Designing a nanobody against SoxZ

The target is SoxZ, a protein of the thiosulfate oxidation carrier complex in Alphaproteobacteria. The site consists mostly of beta strands, with a few loop residues, and the binder is a 122-residue nanobody.

Target sequence: MTTIRLSVPDTAERDEIIQIRAMIQHDMESGFRVGARGEFLPRDIITRFECFYNGDQVFAADFHPGVAANPFLEFHVRATDSGSFEFVWTDQHGEVWTDTASIQVS

Starting nanobody sequence: QVQLQESGGGLVQPGGSLRLSCAASGFSISLYSLSWVRQAPGEGREWVSSISASGSDSYYDDSVKGRFTIARDNVKNTLYLLMDSLKSDDTAVYYCTTFIRDRVLGKVQKVWGQGTQVTVSS

Structure prediction before any mutation:
């Protein structure tokens, strides 16, 4: 089971700069390791994270095989309108996991 | 071919109820968060509600909290919006939307349905 942890403020003033934190629990297996039985451990990594705010991309990051387990991101967004954030992680095989949070802007 | 198709809209009196459905085809909704957005005549699109991929977290705009309920059925590959205590201000075209991966380009893209009209009038 993949665990996603998000920190997004529930409310903000219009034009307030808010901090968003996002983490996905993932081993980030590099593909360079050999297992205890002599087998190669297949690469299995998240390759990209994207955040959309009311449909517009506001942050993105690319991940590479050297990134540690449970990658964690922190970034800032200007809160303009009430709505939703969509968080999208994509792995090397093209599988996608998403999560969402909302904000009320006054 | 990826599609979202809304249904269940109609004409209802104030205080009435409707259930909207959004049938997905060409992909499984089980990995994706899903949203409802509405657009009233002459206005921009307004976010209404979202549900996480797991279904464990549901979110609502303040204007609909306590009156609307979002739900998903991954077996039927369908998103729902249960609307109670409808008001004239709820009159709008309602769209479902999600983000999916475009397998050819490797990009994430937003998918919209065609919308279903909800009209609340006495």
């Amino acid at each position: 089971m993949t665990t996603i942890r998000l920190s997004v403020p529930d409310t903000a003033e219009r034009d307030e700069i808010i901090q968003i934190r996002a983490m996905i629990q993932h081993d980030m297996e590099s593909g360079f390791r050999v297992g205890a039985r002599g087998e190669f451990l297949p690469r299995d990594i998240i390759t990209r994270f994207e955040c959309f705010y009311n449909g517009d991309q506001v942050f993105a990051a690319d991940f590479h095989p050297g990134v540690a387990a449970n990658p964690f991101l922190e970034f800032h967004v200007r809160a303009t309108d009430s709505g939703s954030f969509e968080f999208v992680w994509t792995d090397q095989h093209g599988e996608v996991w998403t999560d969402t949070a909302s904000i009320q802007v006054s | 071919q990826v599609q979202l198709q809304e249904s269940g809209g109609g004409l209802v009196q104030p205080g009435g109820s409707l259930r909207l459905s959004c049938a997905a085809s060409g992909f499984s909704i089980s990995l994706y968060s899903l949203s409802w957005v509405r657009q009233a005549p002459g206005e921009g699109r307004e976010w209404v509600s979202s549900i996480s991929a797991s279904g464990s977290d549901s979110y609502y705009d303040d204007s609909v909290k306590g009156r609307f309920t979002i739900a998903r059925d991954n077996v039927k590959n369908t998103l729902y919006l249960l609307m109670d205590s409808l008001k004239s201000d709820d009159t709008a075209v309602y769209y479902c939307t999600t983000f999916i991966r475009d397998r050819v380009l490797g990009k994430v893209q937003k998918v919209w349905g065609q919308g279903t009209q909800v009209t609340v009038s006495s």

All structures and binding changes here come from computation, not from experiment. Residues are numbered sequentially along each chain, without an antibody numbering scheme. Each variant is made from, and compared with, the best design so far.

What happens when p.Ser33Asp, p.Ala53Ser and p.Ile100Val alter the binding loops CDR1, CDR2 and CDR3, respectively?

Result: The variant underperforms in silico and cannot be placed reliably on the target. Binder Ser33 originally hydrogen-bonds to target Thr98 and rests against Thr100, while the other edited residues make little or no contact. That makes Asp33 a suspect, though its effect is not isolated.

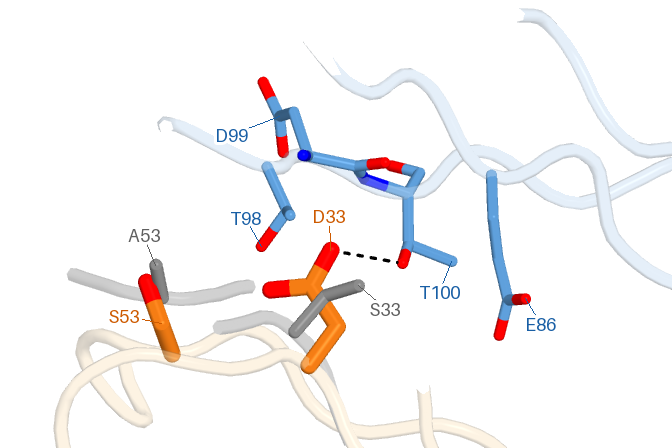
Edits p.Ser33Asp and p.Ala53Ser, with old side chains gray, new ones orange, and target Glu86, Thr98, Asp99 and Thr100 blue. The close-ups each come from a single predicted structure, whose polar contacts are dashed; the text goes by what most predictions agree on, which may be fewer bonds.

How does p.Ser35Tyr in CDR1 fare alongside p.Ile51His and p.Tyr59Ile in CDR2?

Result: The trio is predicted to impair binding. Beforehand, binder Ser35 hydrogen-bonds to target Glu86, binder Ile51 grazes target Thr100, and binder Tyr59 lies across target Thr100, Ala101 and Ser102. With no dependable model of the new complex, the cause stays open.

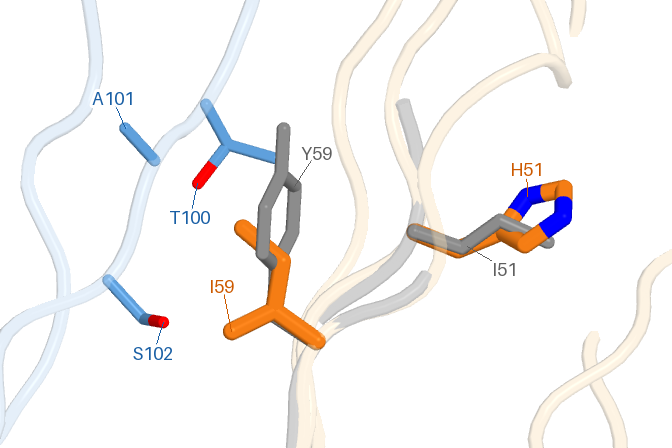
Edits p.Tyr59Ile and p.Ile51His, overlaid on the earlier pose beside target Thr100, Ala101 and Ser102.

What does p.Ser33Asn do alone?

Result: It is predicted to be deleterious, so the starting design stays. The variant's placement is uncertain, but since asparagine is uncharged and can hydrogen-bond, its larger size may be what fits poorly beside target Thr98 and Thr100.

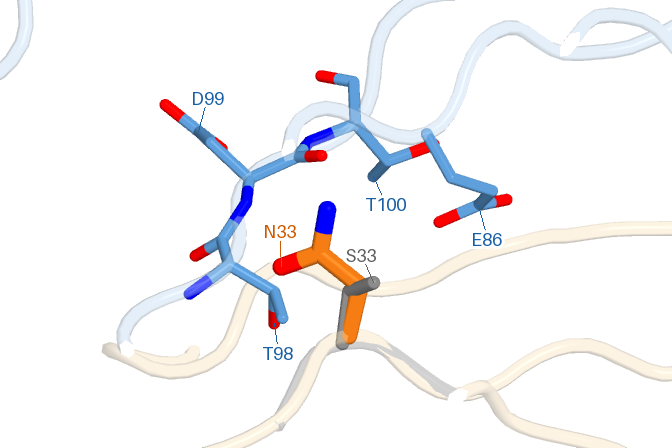
Edit p.Ser33Asn, overlaid on the earlier pose near target Thr98, Asp99 and Thr100.

What follows when p.Arg101Tyr trades a charge for a ring in CDR3?

Result: The edit is predicted to boost binding greatly and is carried forward. Arginine touches target Gly94 and Val96 and hydrogen-bonds to the Gly94 backbone. Tyrosine gives up that bond but covers both residues plus target Thr90, suggesting that this uncharged patch suits a broad ring. Binder Arg103 also gains contact with target Gly94 and a hydrogen bond to the His93 backbone, while binder Ser33 loses its side-chain bond to target Thr98.

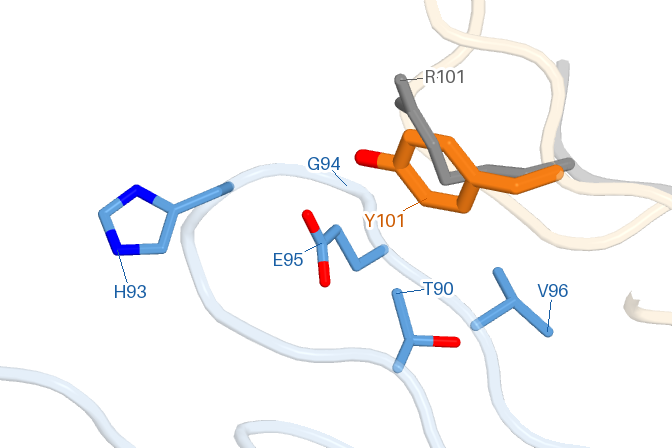
Edit p.Arg101Tyr with target Thr90, His93, Gly94 and Val96.

How does CDR2 take the longer polar side chain of p.Ser52Gln?

Result: Binding is predicted to diminish sharply. Serine only brushes target Asp99 and Thr100, whereas glutamine presses on the former and hydrogen-bonds to the latter's backbone. However, binder Leu31 and Tyr59 lose hydrogen bonds to target Thr98 and Thr100, respectively. A local gain seems to unsettle the wider fit.

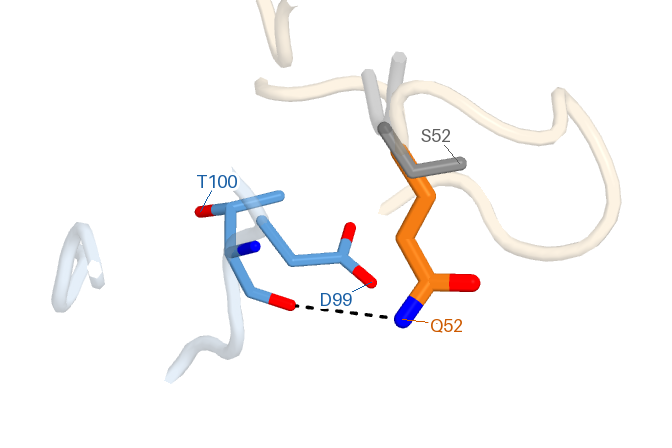
Edit p.Ser52Gln beside target Asp99 and Thr100.

What if p.Ser33Asp comes with the CDR3 edits p.Lys107Val and p.Lys110Gln?

Result: This variant underperforms badly in silico, and its binding geometry is unresolved. It replaces the serine facing target Thr98 and Thr100, along with binder Lys110, which touches target Gly55, and binder Lys107, which has no lasting partner. The shift toward negative charge may be unwelcome near target Glu86 and Asp99.

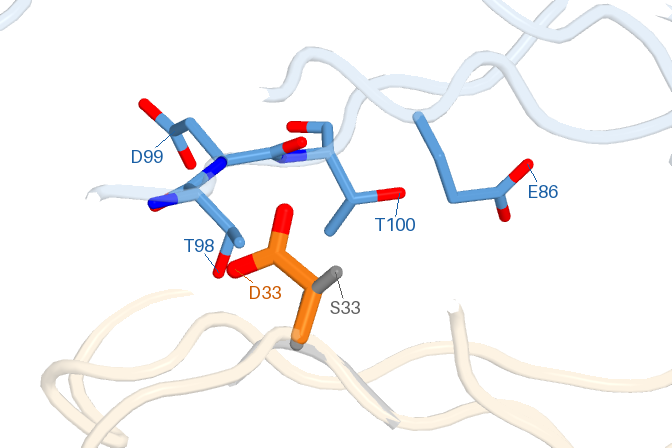
Edit p.Ser33Asp, overlaid on the earlier pose near target Glu86, Thr98, Asp99 and Thr100.

What comes of making CDR1 more polar with p.Leu31Asn?

Result: The edit is predicted to be neutral and is not kept. Both residues hydrogen-bond to target Thr98 through their backbone, and asparagine adds contact with target Trp97 and a bond to the Val96 backbone. Losses elsewhere, including the bond from binder Tyr59 to target Thr100, may offset these gains.

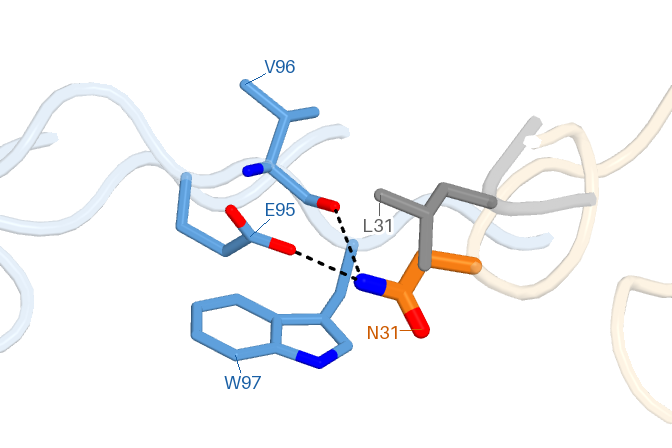
Edit p.Leu31Asn beside target Glu95, Val96 and Trp97.

And if p.Leu31Asn is joined by p.Tyr32Lys in CDR1 and p.Ala53Ser in CDR2?

Result: The combination outperforms the best design so far in silico, and all three edits are retained. Binder Ser53 hydrogen-bonds to target Asp99, where alanine only skimmed Thr98. Binder Asn31 meets target Trp97, and position 32 stays in light contact. Binder Ser33 gains hydrogen bonds to target Thr98 and Asp99, although bonds from other binder residues to target Thr100 and Gln104 disappear. Closer pairing with this strand may explain the gain, but no single edit can claim it.

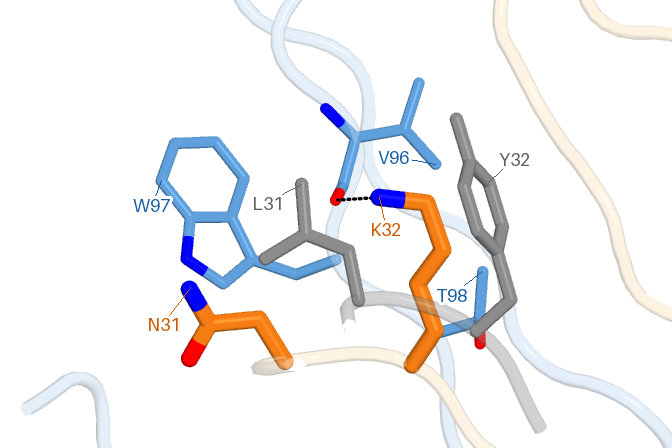
Edits p.Leu31Asn and p.Tyr32Lys with target Val96, Trp97 and Thr98.

Does p.Lys110Arg, exchanging one positive residue for another in CDR3, matter?

Result: It is predicted to improve binding and is adopted. Lysine scarcely reaches target Gly55, whereas arginine forms a salt bridge with target Glu86, probably helped by its longer reach and broad charged group. Binder Phe99 and Val108 also gain packing against target Thr98 and Thr90, respectively.

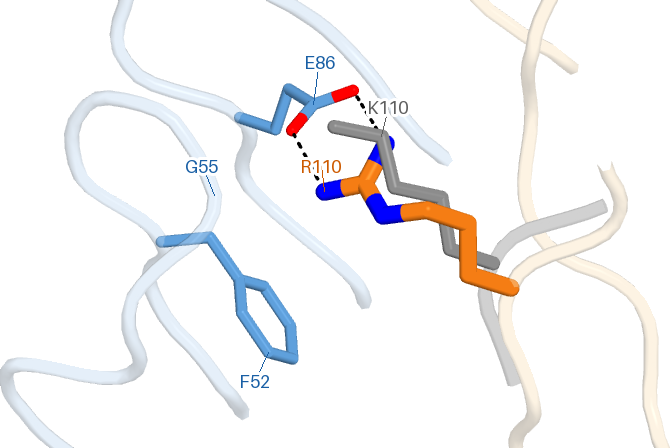
Edit p.Lys110Arg with target Phe52, Gly55 and Glu86.

What about a small polar residue there, with p.Arg110Ser?

Result: The edit is predicted to be very harmful. Serine has no stable partner, and both the salt bridge and the packing that came with it vanish. Binder Ser35 picks up a hydrogen bond to target Glu86, apparently a poor substitute for the charge pair.

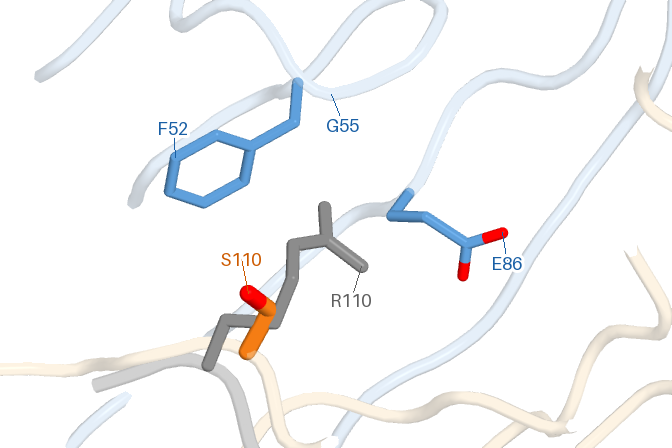
Edit p.Arg110Ser with target Phe52, Gly55 and Glu86.

How do p.Lys32Tyr and p.Ser33Asp in CDR1 combine with p.Val104Ser in CDR3?

Result: Together they are predicted to impair binding severely, and no trustworthy arrangement emerges. In the best design so far, binder Lys32 hydrogen-bonds to the target Val96 backbone, binder Ser33 bonds to target Thr98 and Asp99, and binder Val104 makes no consistent contact. An aspartate so near target Asp99 could be repelled, though the other edits may contribute.

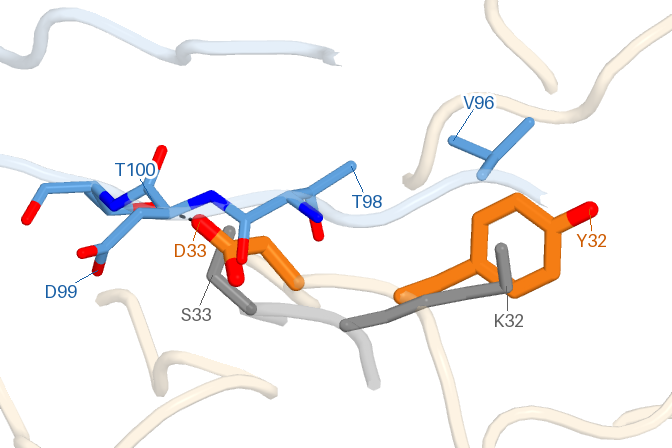
Edits p.Ser33Asp and p.Lys32Tyr with target Val96, Thr98, Asp99 and Thr100.

What is the effect of p.Tyr59Asn in CDR2 with p.Tyr101Ile and p.Arg103Lys in CDR3?

Result: In silico, the variant underperforms by a wide margin. Of the target residues under the two tyrosines, binder Asn59 keeps only Ser102 and binder Ile101 only Val96. Binder position 103 loses its faint touch on target His93 and Gly94. Reduced aromatic coverage is a plausible cause.

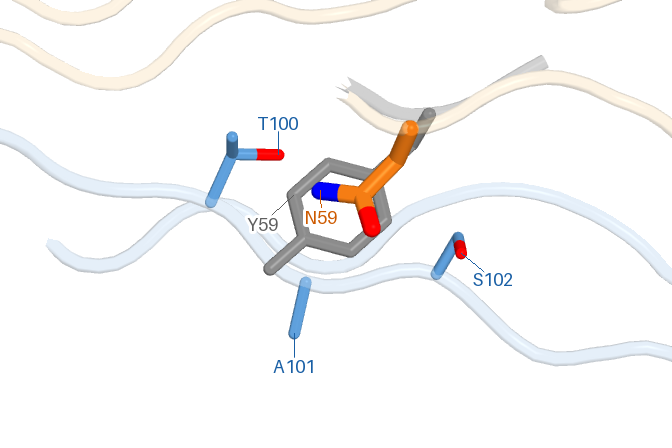
Edit p.Tyr59Asn beside target Thr100, Ala101 and Ser102.

How does CDR1 respond to p.Asn31Thr?

Result: The swap is predicted to be harmless but brings no advantage, so asparagine stays. Threonine preserves the contact with target Trp97 and the backbone pairing with Thr98, adding a bond to the Val96 backbone. Leucine, asparagine and threonine all bond through their main chain, which may explain the tolerance here.

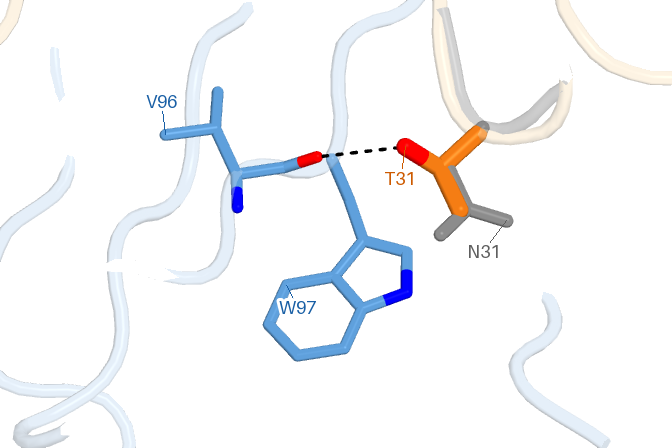
Edit p.Asn31Thr beside target Val96 and Trp97.

What happens when p.Ser53Tyr puts a ring into CDR2?

Result: The predicted effect is neutral, and serine remains. Tyrosine gives up the hydrogen bonds to target Asp99, instead leaning on Asp99 and Ile4 and bonding to the Ile4 backbone. Binder Tyr101 loses contact with target Val96. Gains and losses appear to balance.

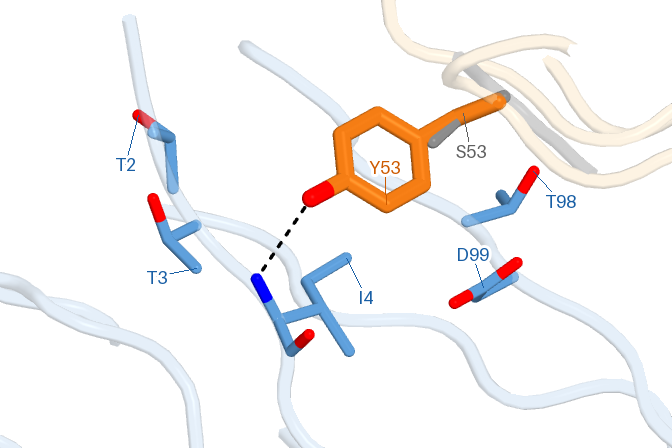
Edit p.Ser53Tyr with target Ile4, Thr98 and Asp99.

How does an aliphatic side chain compare with an aromatic one in p.Tyr59Leu?

Result: Leucine is predicted to diminish binding. It touches the same target residues, Thr100, Ala101 and Ser102, so the contacts alone do not explain the difference.

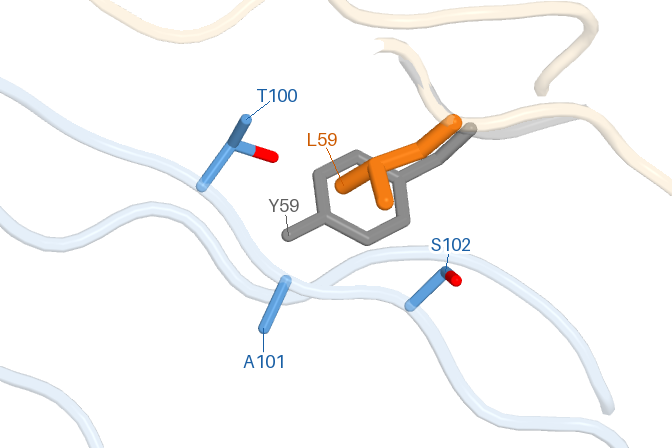
Edit p.Tyr59Leu beside target Thr100, Ala101 and Ser102.

What does a similar exchange, p.Phe99Leu, do in CDR3?

Result: It is predicted to be strongly deleterious. Leucine still meets target Phe52, Glu86 and Val88 but no longer reaches Thr98. Binder Ser53 also loses a hydrogen bond to target Asp99, and binder Val108 parts from target Thr90. The larger ring may fill this space in a way that steadies the surrounding interface.

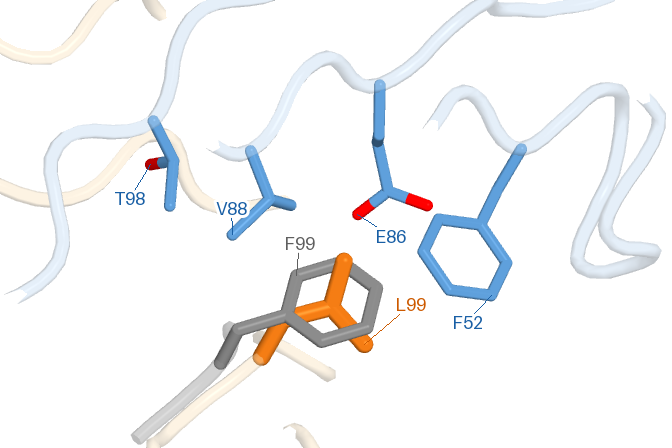
Edit p.Phe99Leu among target Phe52, Glu86, Val88 and Thr98.

The best design overall carries p.Leu31Asn, p.Tyr32Lys, p.Ala53Ser, p.Arg101Tyr and p.Lys110Arg. It far outperforms the start in silico, and its interface is modelled with confidence.

Final nanobody sequence: QVQLQESGGGLVQPGGSLRLSCAASGFSISNKSLSWVRQAPGEGREWVSSISSSGSDSYYDDSVKGRFTIARDNVKNTLYLLMDSLKSDDTAVYYCTTFIYDRVLGKVQRVWGQGTQVTVSS

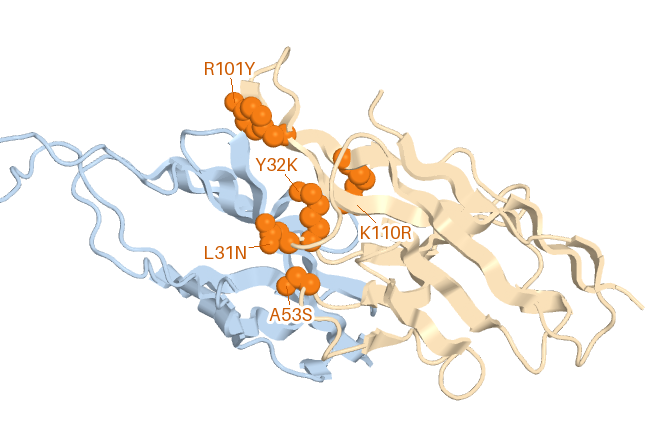
The whole final complex, with SoxZ pale blue, the nanobody pale orange and side chains that differ from the start as orange spheres.

What, then, does SoxZ want from a binder? The predictions favor backbone pairing between binder positions 31 and 33 and target Thr98, with a small serine at 33. Around that pairing they favor aromatic rings: binder Tyr59 over target Thr100 to Ser102, binder Phe99 among target Phe52, Glu86, Val88 and Thr98, and binder Tyr101 on target Thr90, Gly94 and Val96. They also favor arginine at binder position 110 to pair with target Glu86. There is more freedom at binder position 31, and at 53, where serine and tyrosine fare alike.

The predictions argue against asparagine at binder position 33, and probably aspartate, which appears only alongside other edits. They also discourage glutamine at 52, leucine in place of the rings at 59 or 99, and serine at 110. A new contact is best judged together with whatever it displaces elsewhere in the modelled interface.